# Designing a helical minibinder for a PUA domain

How can a small protein bind a surface where positively charged side chains stand beside exposed aromatic rings? Charged groups are costly to take out of water unless they find polar partners, whereas rings generally favor being covered. This is the problem posed by the PUA domain of ribosomal RNA large subunit methyltransferase I from Photobacterium profundum.

Target sequence: TTSIYLVKGREKSLRRRHPWVFSRGIDRIEGNKPSMGETVEVYDNKGEWLARGAYSPQSQIRIRVWTFDKKEVINVDFFVK

The starting binder, 73 residues long: MLSEEEIERRGERFAEFLDRLKRENPEAYERAMDAVERMEEEVDREAEGIEDPLEYFELTVEHMEKIEREFNQ

The two are predicted to dock like this:
């Protein structure tokens, strides 16, 4: 499991349901080193869970969130347009 | 108005633009990323009171495209 902690202040966009986390919005990464498309857990700077999304290591939109509901089971259907 | 599919497509284009800028002109890339941080703060303020997520996403896309035009070589 990979945990992404945001820079202080960057959580505001996620709380408004904006689905992108830019590379500079990430303070630190804990856990396994994520690969392209891997699901990561996103937390605010204080460690409060915010979202779960897909990690793109080569994109400056580093995380694309696909759920703001912690209990939601991962389902690849969310990535099919 | 933009669909969810169009918004995602434009986000992808912007990300590719930033990656290219980082390789080709790192100084401009740093300035562009500073602009992205300011954009996020500005959008957060402008979005106060907006309840329609699509309107919020469109506002973000408009700012991203302005940044892209400013830093396009």
């Amino acid at each position: 499991t990979t945990s992404i902690y945001l820079v202080k202040g960057r959580e505001k966009s996620l709380r408004r349901r904006h689905p992108w986390v830019f590379s500079r919005g990430i303070d630190r990464i804990e856990g396994n080193k994520p690969s392209m498309g891997e699901t990561v857990e996103v937390y605010d700077n204080k460690g409060e869970w915010l979202a779960r999304g897909a990690y793109s290591p080569q994109s400056q939109i580093r995380i694309r969130v696909w759920t703001f509901d912690k209990k939601e089971v991962i389902n690849v259907d969310f990535f099919v347009k | 108005m933009l669909s969810e599919e169009e918004i995602e497509r434009r986000g992808e284009r912007f990300a590719e633009f930033l990656d290219r800028l980082k390789r080709e002109n790192p100084e401009a890339y740093e300035r562009a990323m500073d602009a992205v941080e300011r954009m996020e703060e500005e959008v957060d303020r402008e979005a106060e009171g907006i309840e329609d997520p699509l309107e919020y996403f469109e506002l973000t896309v408009e700012h991203m495209e302005k940044i892209e035009r400013e830093f396009n070589q």

All structures and shifts in binding described here come from computation, not experiment. Each trial edits the template, meaning the best design so far, and is compared with it.

## The binder's three helices

Q: What does Y29A/E30M do in helix 2?

A: It is predicted to be neutral, so the starting design remains the template. The edits remove a ring and a negative charge, but neither design settles reliably on the target, leaving no contacts to compare.

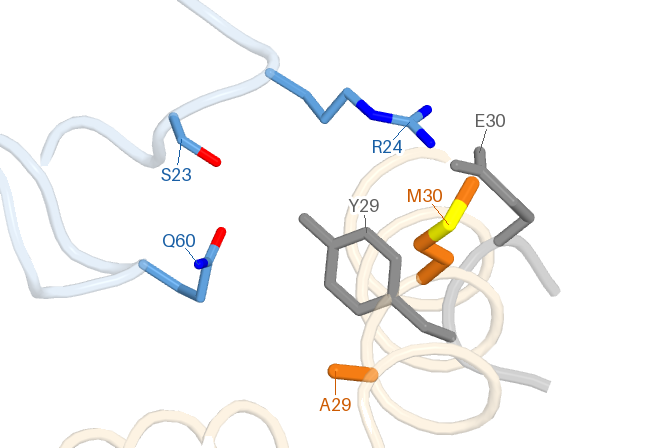
Y29A/E30M near target S23, R24 and Q60, with old side chains gray, new ones orange and target residues blue. Here and below, any dashes link polar atoms that lie close in one sampled model; only those that persist from model to model count as bonds in the text.

Q: What about M33Q/M64Y, in helices 2 and 3?

A: Predicted binding hardly moves, and the template stays. Trading two methionines for an amide and a phenol leaves the binder's placement uncertain.

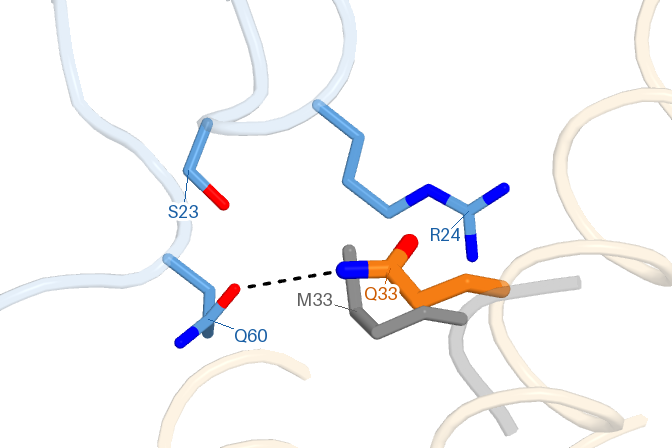
M33Q with target S23, R24 and Q60.

Q: How does D19Y/T60S, in helices 1 and 3, fare?

A: The modelled interaction is about as strong as before, and neither edit is kept. Binder S60 hydrogen-bonds to target H18 and binder Y19 grazes target Q58, but these bring no clear advantage over the unsettled template.

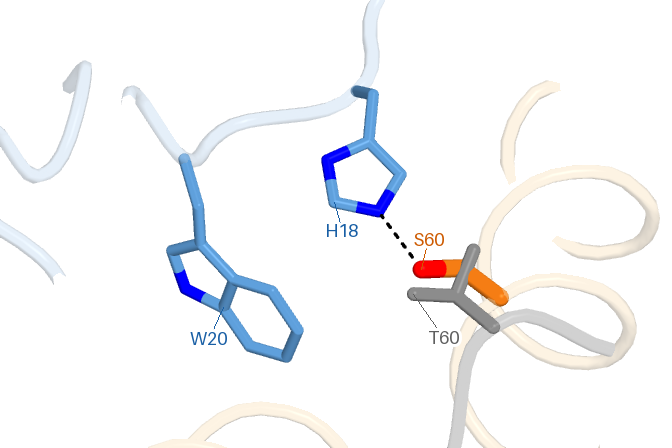
T60S with target H18 and W20.

Q: What follows from E30T/M33Q/M64W, across helices 2 and 3?

A: This variant is predicted to bind more weakly and is dropped. It loses an acid and gains a bulky indole, but without a dependable structure of either complex, the cause is unclear.

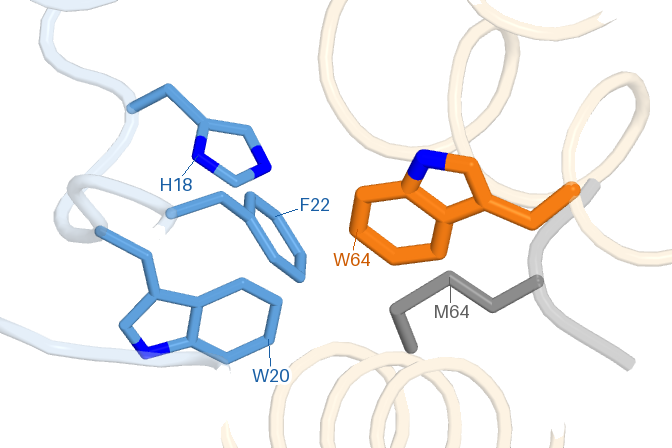
M64W with target H18, W20 and F22.

Q: And L18K/E30D/E41R, in helices 1 and 2?

A: The set is predicted to be deleterious and is discarded. Added positive charge may suit an arginine-rich site poorly, though no trustworthy placement is available to support that inference.

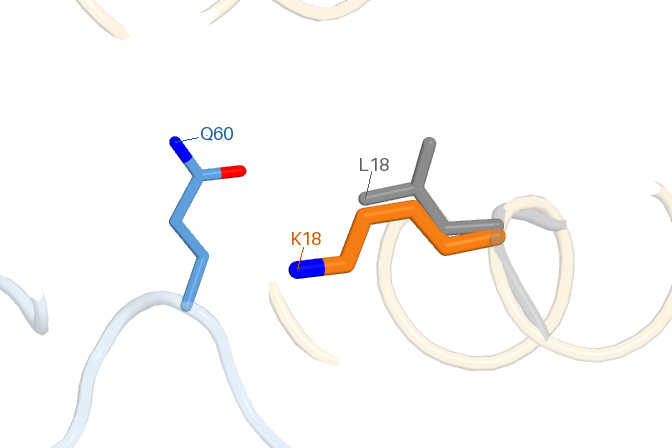
L18K near target Q60, with the old binder laid onto the new pose.

Q: What happens with E8L/E41D, in the same two helices?

A: The modelled interaction gets stronger, and this design becomes the template. The binder now has a defined position, with its L8 against target W20 and its D41 in a salt bridge with target R10. Leucine offers the indole a nonpolar surface and aspartate complements arginine's charge, so either edit or both could be responsible.

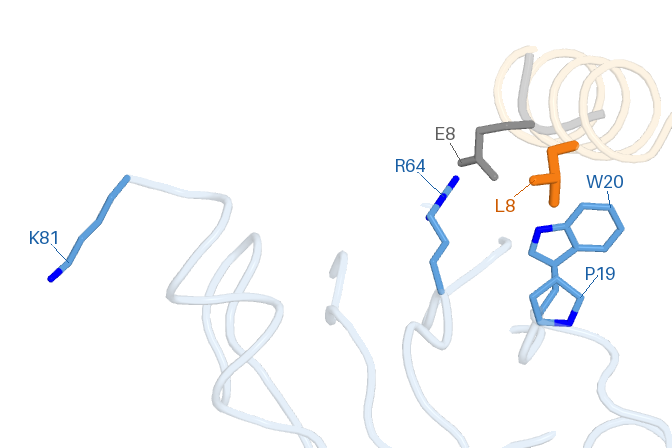
E8L with target P19, W20, R64 and K81.

## Around target R24, H18 and F22

Q: How does the template respond to Y29R/D34S in helix 2?

A: It is predicted to bind far more weakly, so the edits are rejected. Binder Y29 had rested against target Q60 and hydrogen-bonded to it, while binder D34 paired with target R24. The variant has no reliable placement, plausibly because it gives up both interactions and adds positive charge near an arginine.

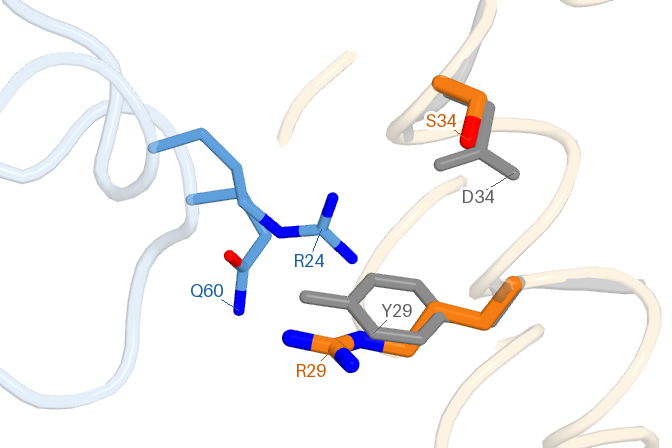
Y29R/D34S with target R24 and Q60.

Q: What does T60N do on its own in helix 3?

A: It is predicted to be neutral and is not adopted. Both small polar side chains lie against target H18. Elsewhere, binder L18 and M64 reach target F22 and binder V61 reaches target W20, perhaps offsetting a lost salt bridge between binder D44 and target R10.

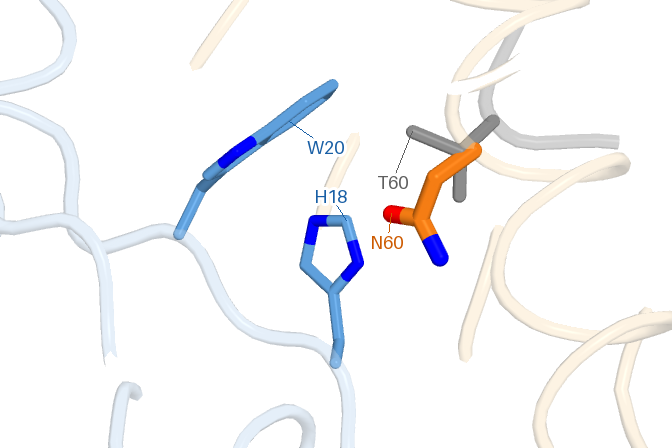
T60N with target H18 and W20.

Q: What is the effect of M39I/D41S in helix 2?

A: The modelled interaction gets much weaker, and the template stands. Binder M39 had touched target F22 and binder D41 had paired with target R10; now the binder cannot be placed with confidence. Serine lacks the charge and branched isoleucine lacks methionine's reach, but their effects cannot be separated.

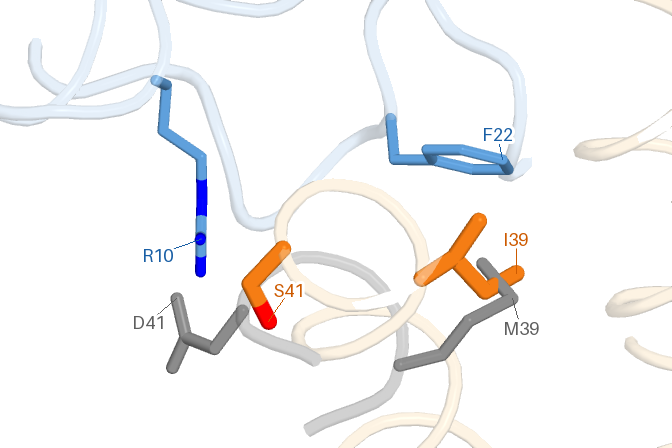
M39I/D41S with target R10 and F22.

Q: Where does F14W/M33W, in helices 1 and 2, lead?

A: The pair is predicted to be deleterious and is left behind. Binder position 14 still meets target F22, and position 33 adds that ring to its contacts with target R24 and Q60. Binder F57 and V61 also gain target W20, and binder D44 gains a backbone hydrogen bond with target R16. However, binder D34 and E37 lose their salt bridges to target R24, suggesting that the added bulk displaces more valuable charge pairs.

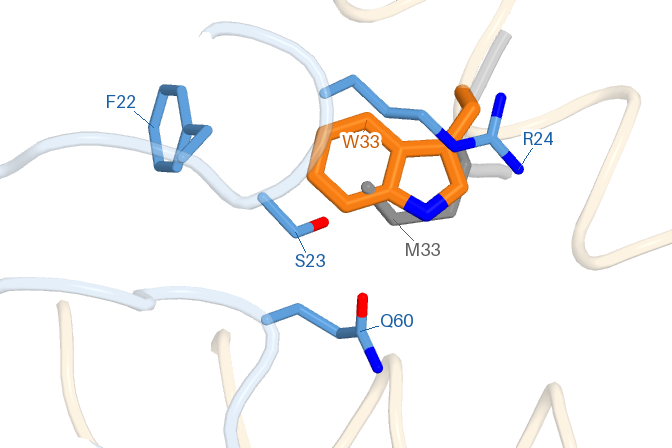
M33W with target F22, S23, R24 and Q60.

## Along the target from R10 to W20

Q: What comes of E40Q/F57L, in helices 2 and 3?

A: The binder is predicted to bind more tightly, and both edits carry forward. Its Q40 stays against target R10 and F22, replacing a salt bridge to R10 with a hydrogen bond. Binder position 57 shifts from target R17 and H18 to H18, P19 and W20. Binder D19, P53 and V61 also pick up target S59, R17 and W20, respectively. The smaller leucine may let the helices seat better, though it is not tested alone.

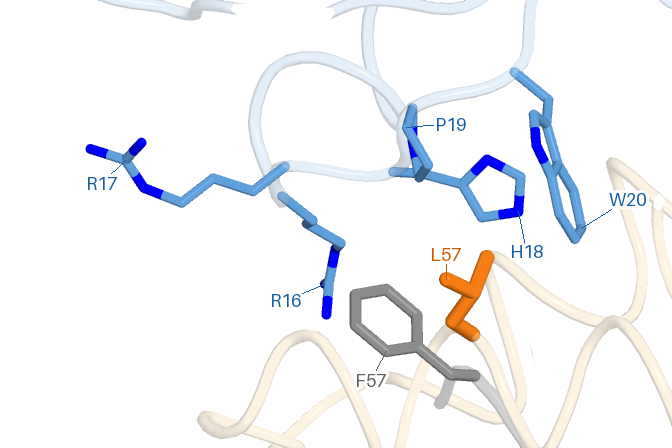
F57L with target R16, R17, H18, P19 and W20.

Q: How does Y56F/E58R in helix 3 turn out?

A: It is predicted to be beneficial and joins the template. With or without its hydroxyl, the binder's ring at 56 lies against target S13, R16 and H18, and position 58 makes no lasting contact in either form. Binder T60 newly meets target W20, but the contacts otherwise explain little of the gain.

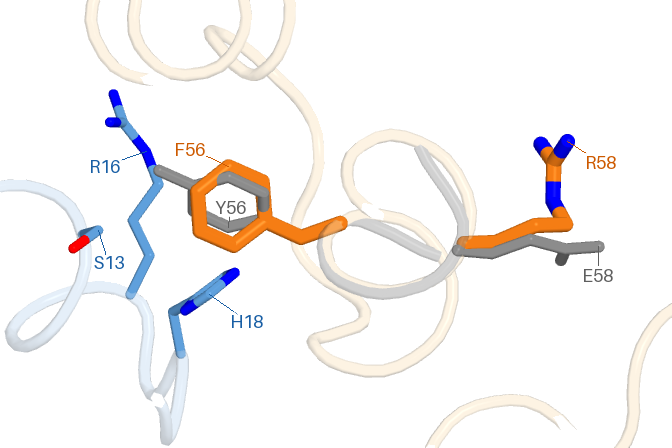
Y56F/E58R with target S13, R16 and H18.

Q: What about L8Y/F14L/D41Y, across helices 1 and 2?

A: Predicted binding stays about level, and the template is unchanged. Binder position 8 moves from brushing target W20 to packing against P19, position 14 lets go of target F22, and Y41 leans on target R10 in place of the salt bridge. Target F22 also loses binder L18 and M39 but gains M64, while binder E37 loses its packing against target R24. Aromatic rings can pair favorably with arginine, which may explain why losing the acid is tolerated here.

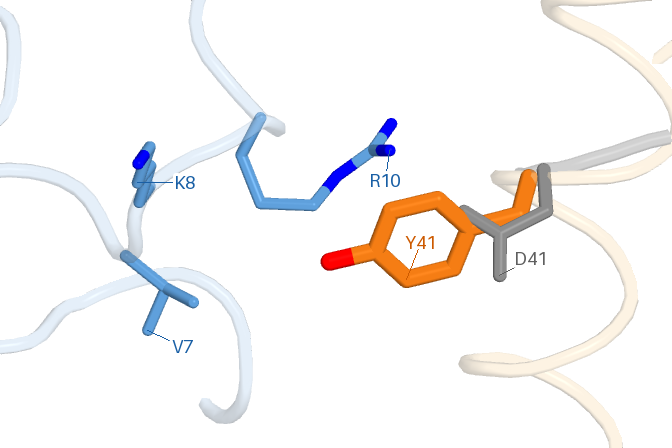
D41Y with target V7, K8 and R10.

Q: What does E4R/F56Y do, in helices 1 and 3?

A: The pair is predicted to be neutral and is not retained. Binder position 4 has no persistent target partner, and the restored Y56 meets the same target S13, R16 and H18. The hydroxyl seems to matter little, which cautions against crediting the earlier gain to Y56F alone.

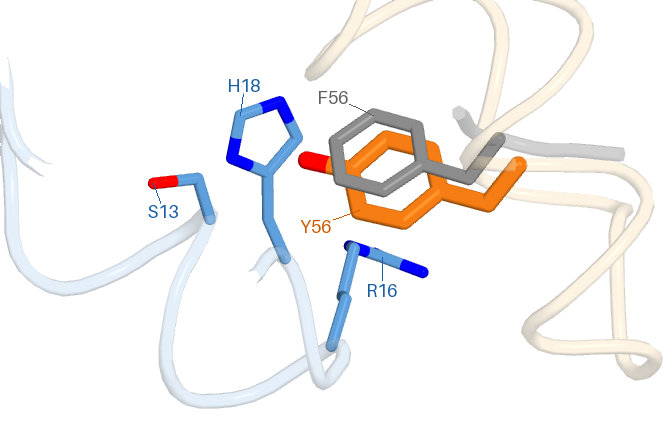
F56Y with target S13, R16 and H18.

Q: How does E4D/D41E/M64F fare, with an edit in each helix?

A: The modelled interaction gets weaker, so the template stays. Binder position 4 remains uninvolved, while the longer E41 only grazes target R10, where D41 formed a salt bridge. Binder F64 adds target F22 to its contact with W20, but those rings lose binder M39 and T60, respectively. An acid's reach may matter as well as its charge, although the rearranged packing could also be responsible.

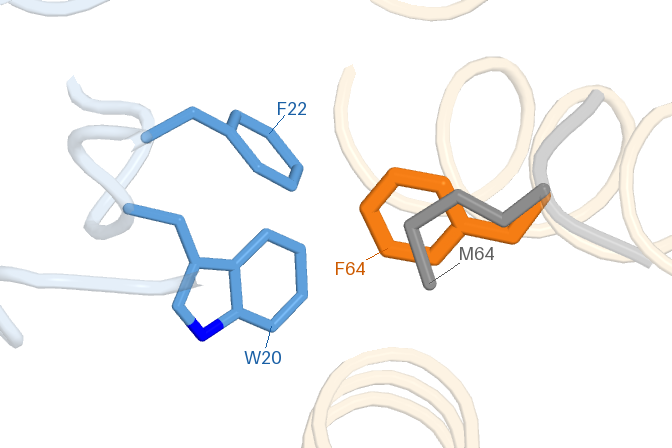
M64F with target W20 and F22.

Q: And L2P/A28L/T60M, in the opening loop and helices 2 and 3?

A: This design is predicted to bind more tightly and takes over as the template. Binder positions 2 and 28 have no stable target contact before or after. Binder M60 stays against target H18, giving up threonine's hydrogen bond to it and its contact with target W20. Binder D44 gains target K12, and binder M64 replaces M39 against target F22. Meanwhile, binder Q40 loses its hydrogen bond to target R10 and binder L57 leaves target H18. These mixed changes do not clearly explain the result.

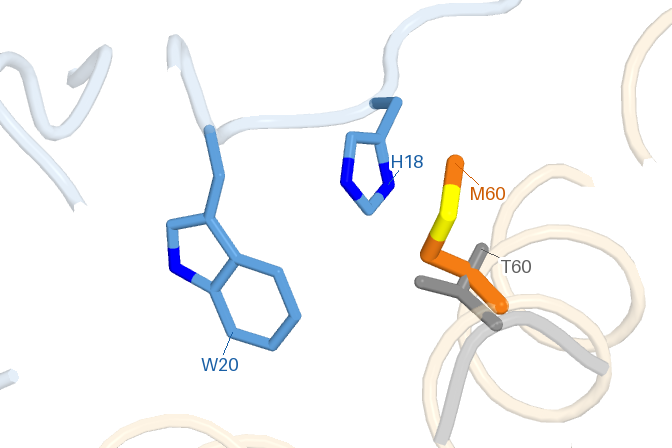
T60M with target H18 and W20.

## The acidic face of helix 2

Q: What happens with E37D alone, in helix 2?

A: The modelled interaction gets stronger, and the edit is kept. Binder E37 had both packed against target R24 and formed a salt bridge with it; D37 keeps just the bridge. Here the gain belongs to one edit. Being a methylene shorter, aspartate may position its charge better or lose less freedom on binding.

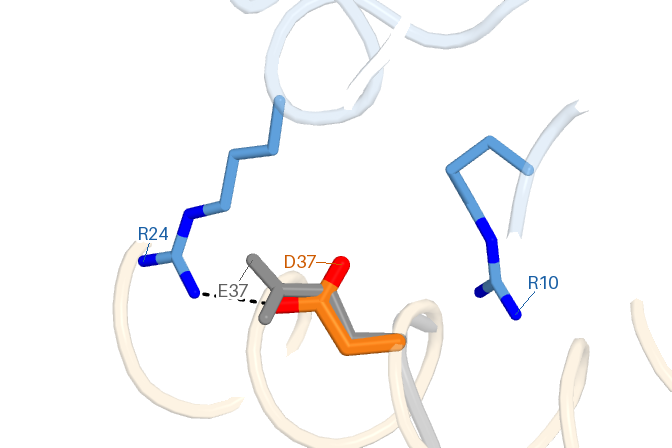
E37D with target R10 and R24.

Q: What follows from L8M/D19N/D44E, in helices 1 and 2?

A: The variant is predicted to bind more weakly and is set aside. Binder position 8 still touches target W20. Binder N19 keeps a hydrogen bond to the target's Q60 backbone and trades packing against target S59 for hydrogen bonds to Q60 itself and the Q58 backbone. Binder position 44 abandons target R10 for a salt bridge with R16, contacts with K12 and S13, and a hydrogen bond to the S13 backbone. Binder A47 also stops packing against target R16. The new polar contacts may be worth less than those they replace, but no single edit can be blamed.

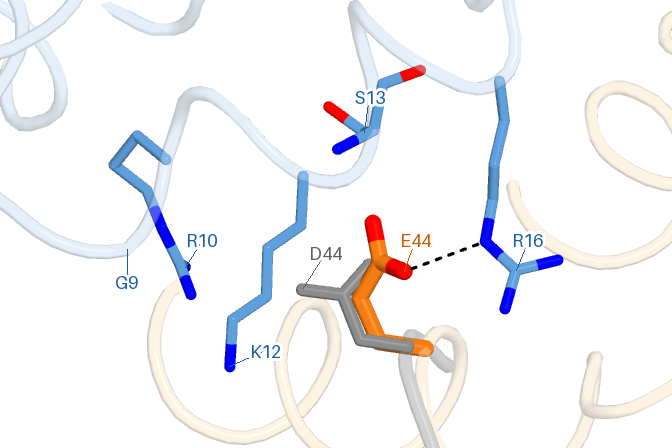
D44E with target G9, R10, K12, S13 and R16.

## The whole interface

The best design carries E8L/E41D, E40Q/F57L, Y56F/E58R, L2P/A28L/T60M and E37D. It has a confidently modelled interface and is predicted to bind far more tightly than the starting design.

Its sequence: MPSEEEILRRGERFAEFLDRLKRENPELYERAMDAVDRMQDEVDREAEGIEDPLEFLRLMVEHMEKIEREFNQ

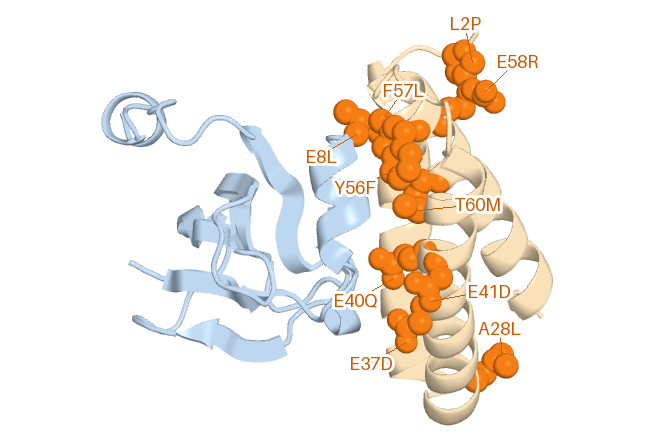
The final complex, with the target pale blue, the binder pale orange and side chains that differ from the start as orange spheres.

The predictions favor a row of acids on binder helix 2, with E30, D34 and D37 facing target R24, and D41 and D44 facing target R10. Aspartate is preferred to glutamate at 37. Combined edits suggest the same at 41 and 44, although tyrosine at 41 is tolerated in one combination.

Over the target's rings, the models favor mostly nonpolar side chains. Binder L8, L57, V61 and M64 cover target W20, binder F14, V36, Q40 and M64 meet target F22, and binder F56 and M60 lie against target H18. Either phenylalanine or tyrosine appears to suit position 56. Binder D19 and Y29 add hydrogen bonds to target Q60, and binder E12 pairs with target R64.

The predictions argue against removing the binder's Y29 and D34 together, against M39I/D41S, and against larger side chains that gain contacts at the expense of salt bridges to target R24 or R10. They favor a binder that covers the rings while keeping its acids within reach of those arginines.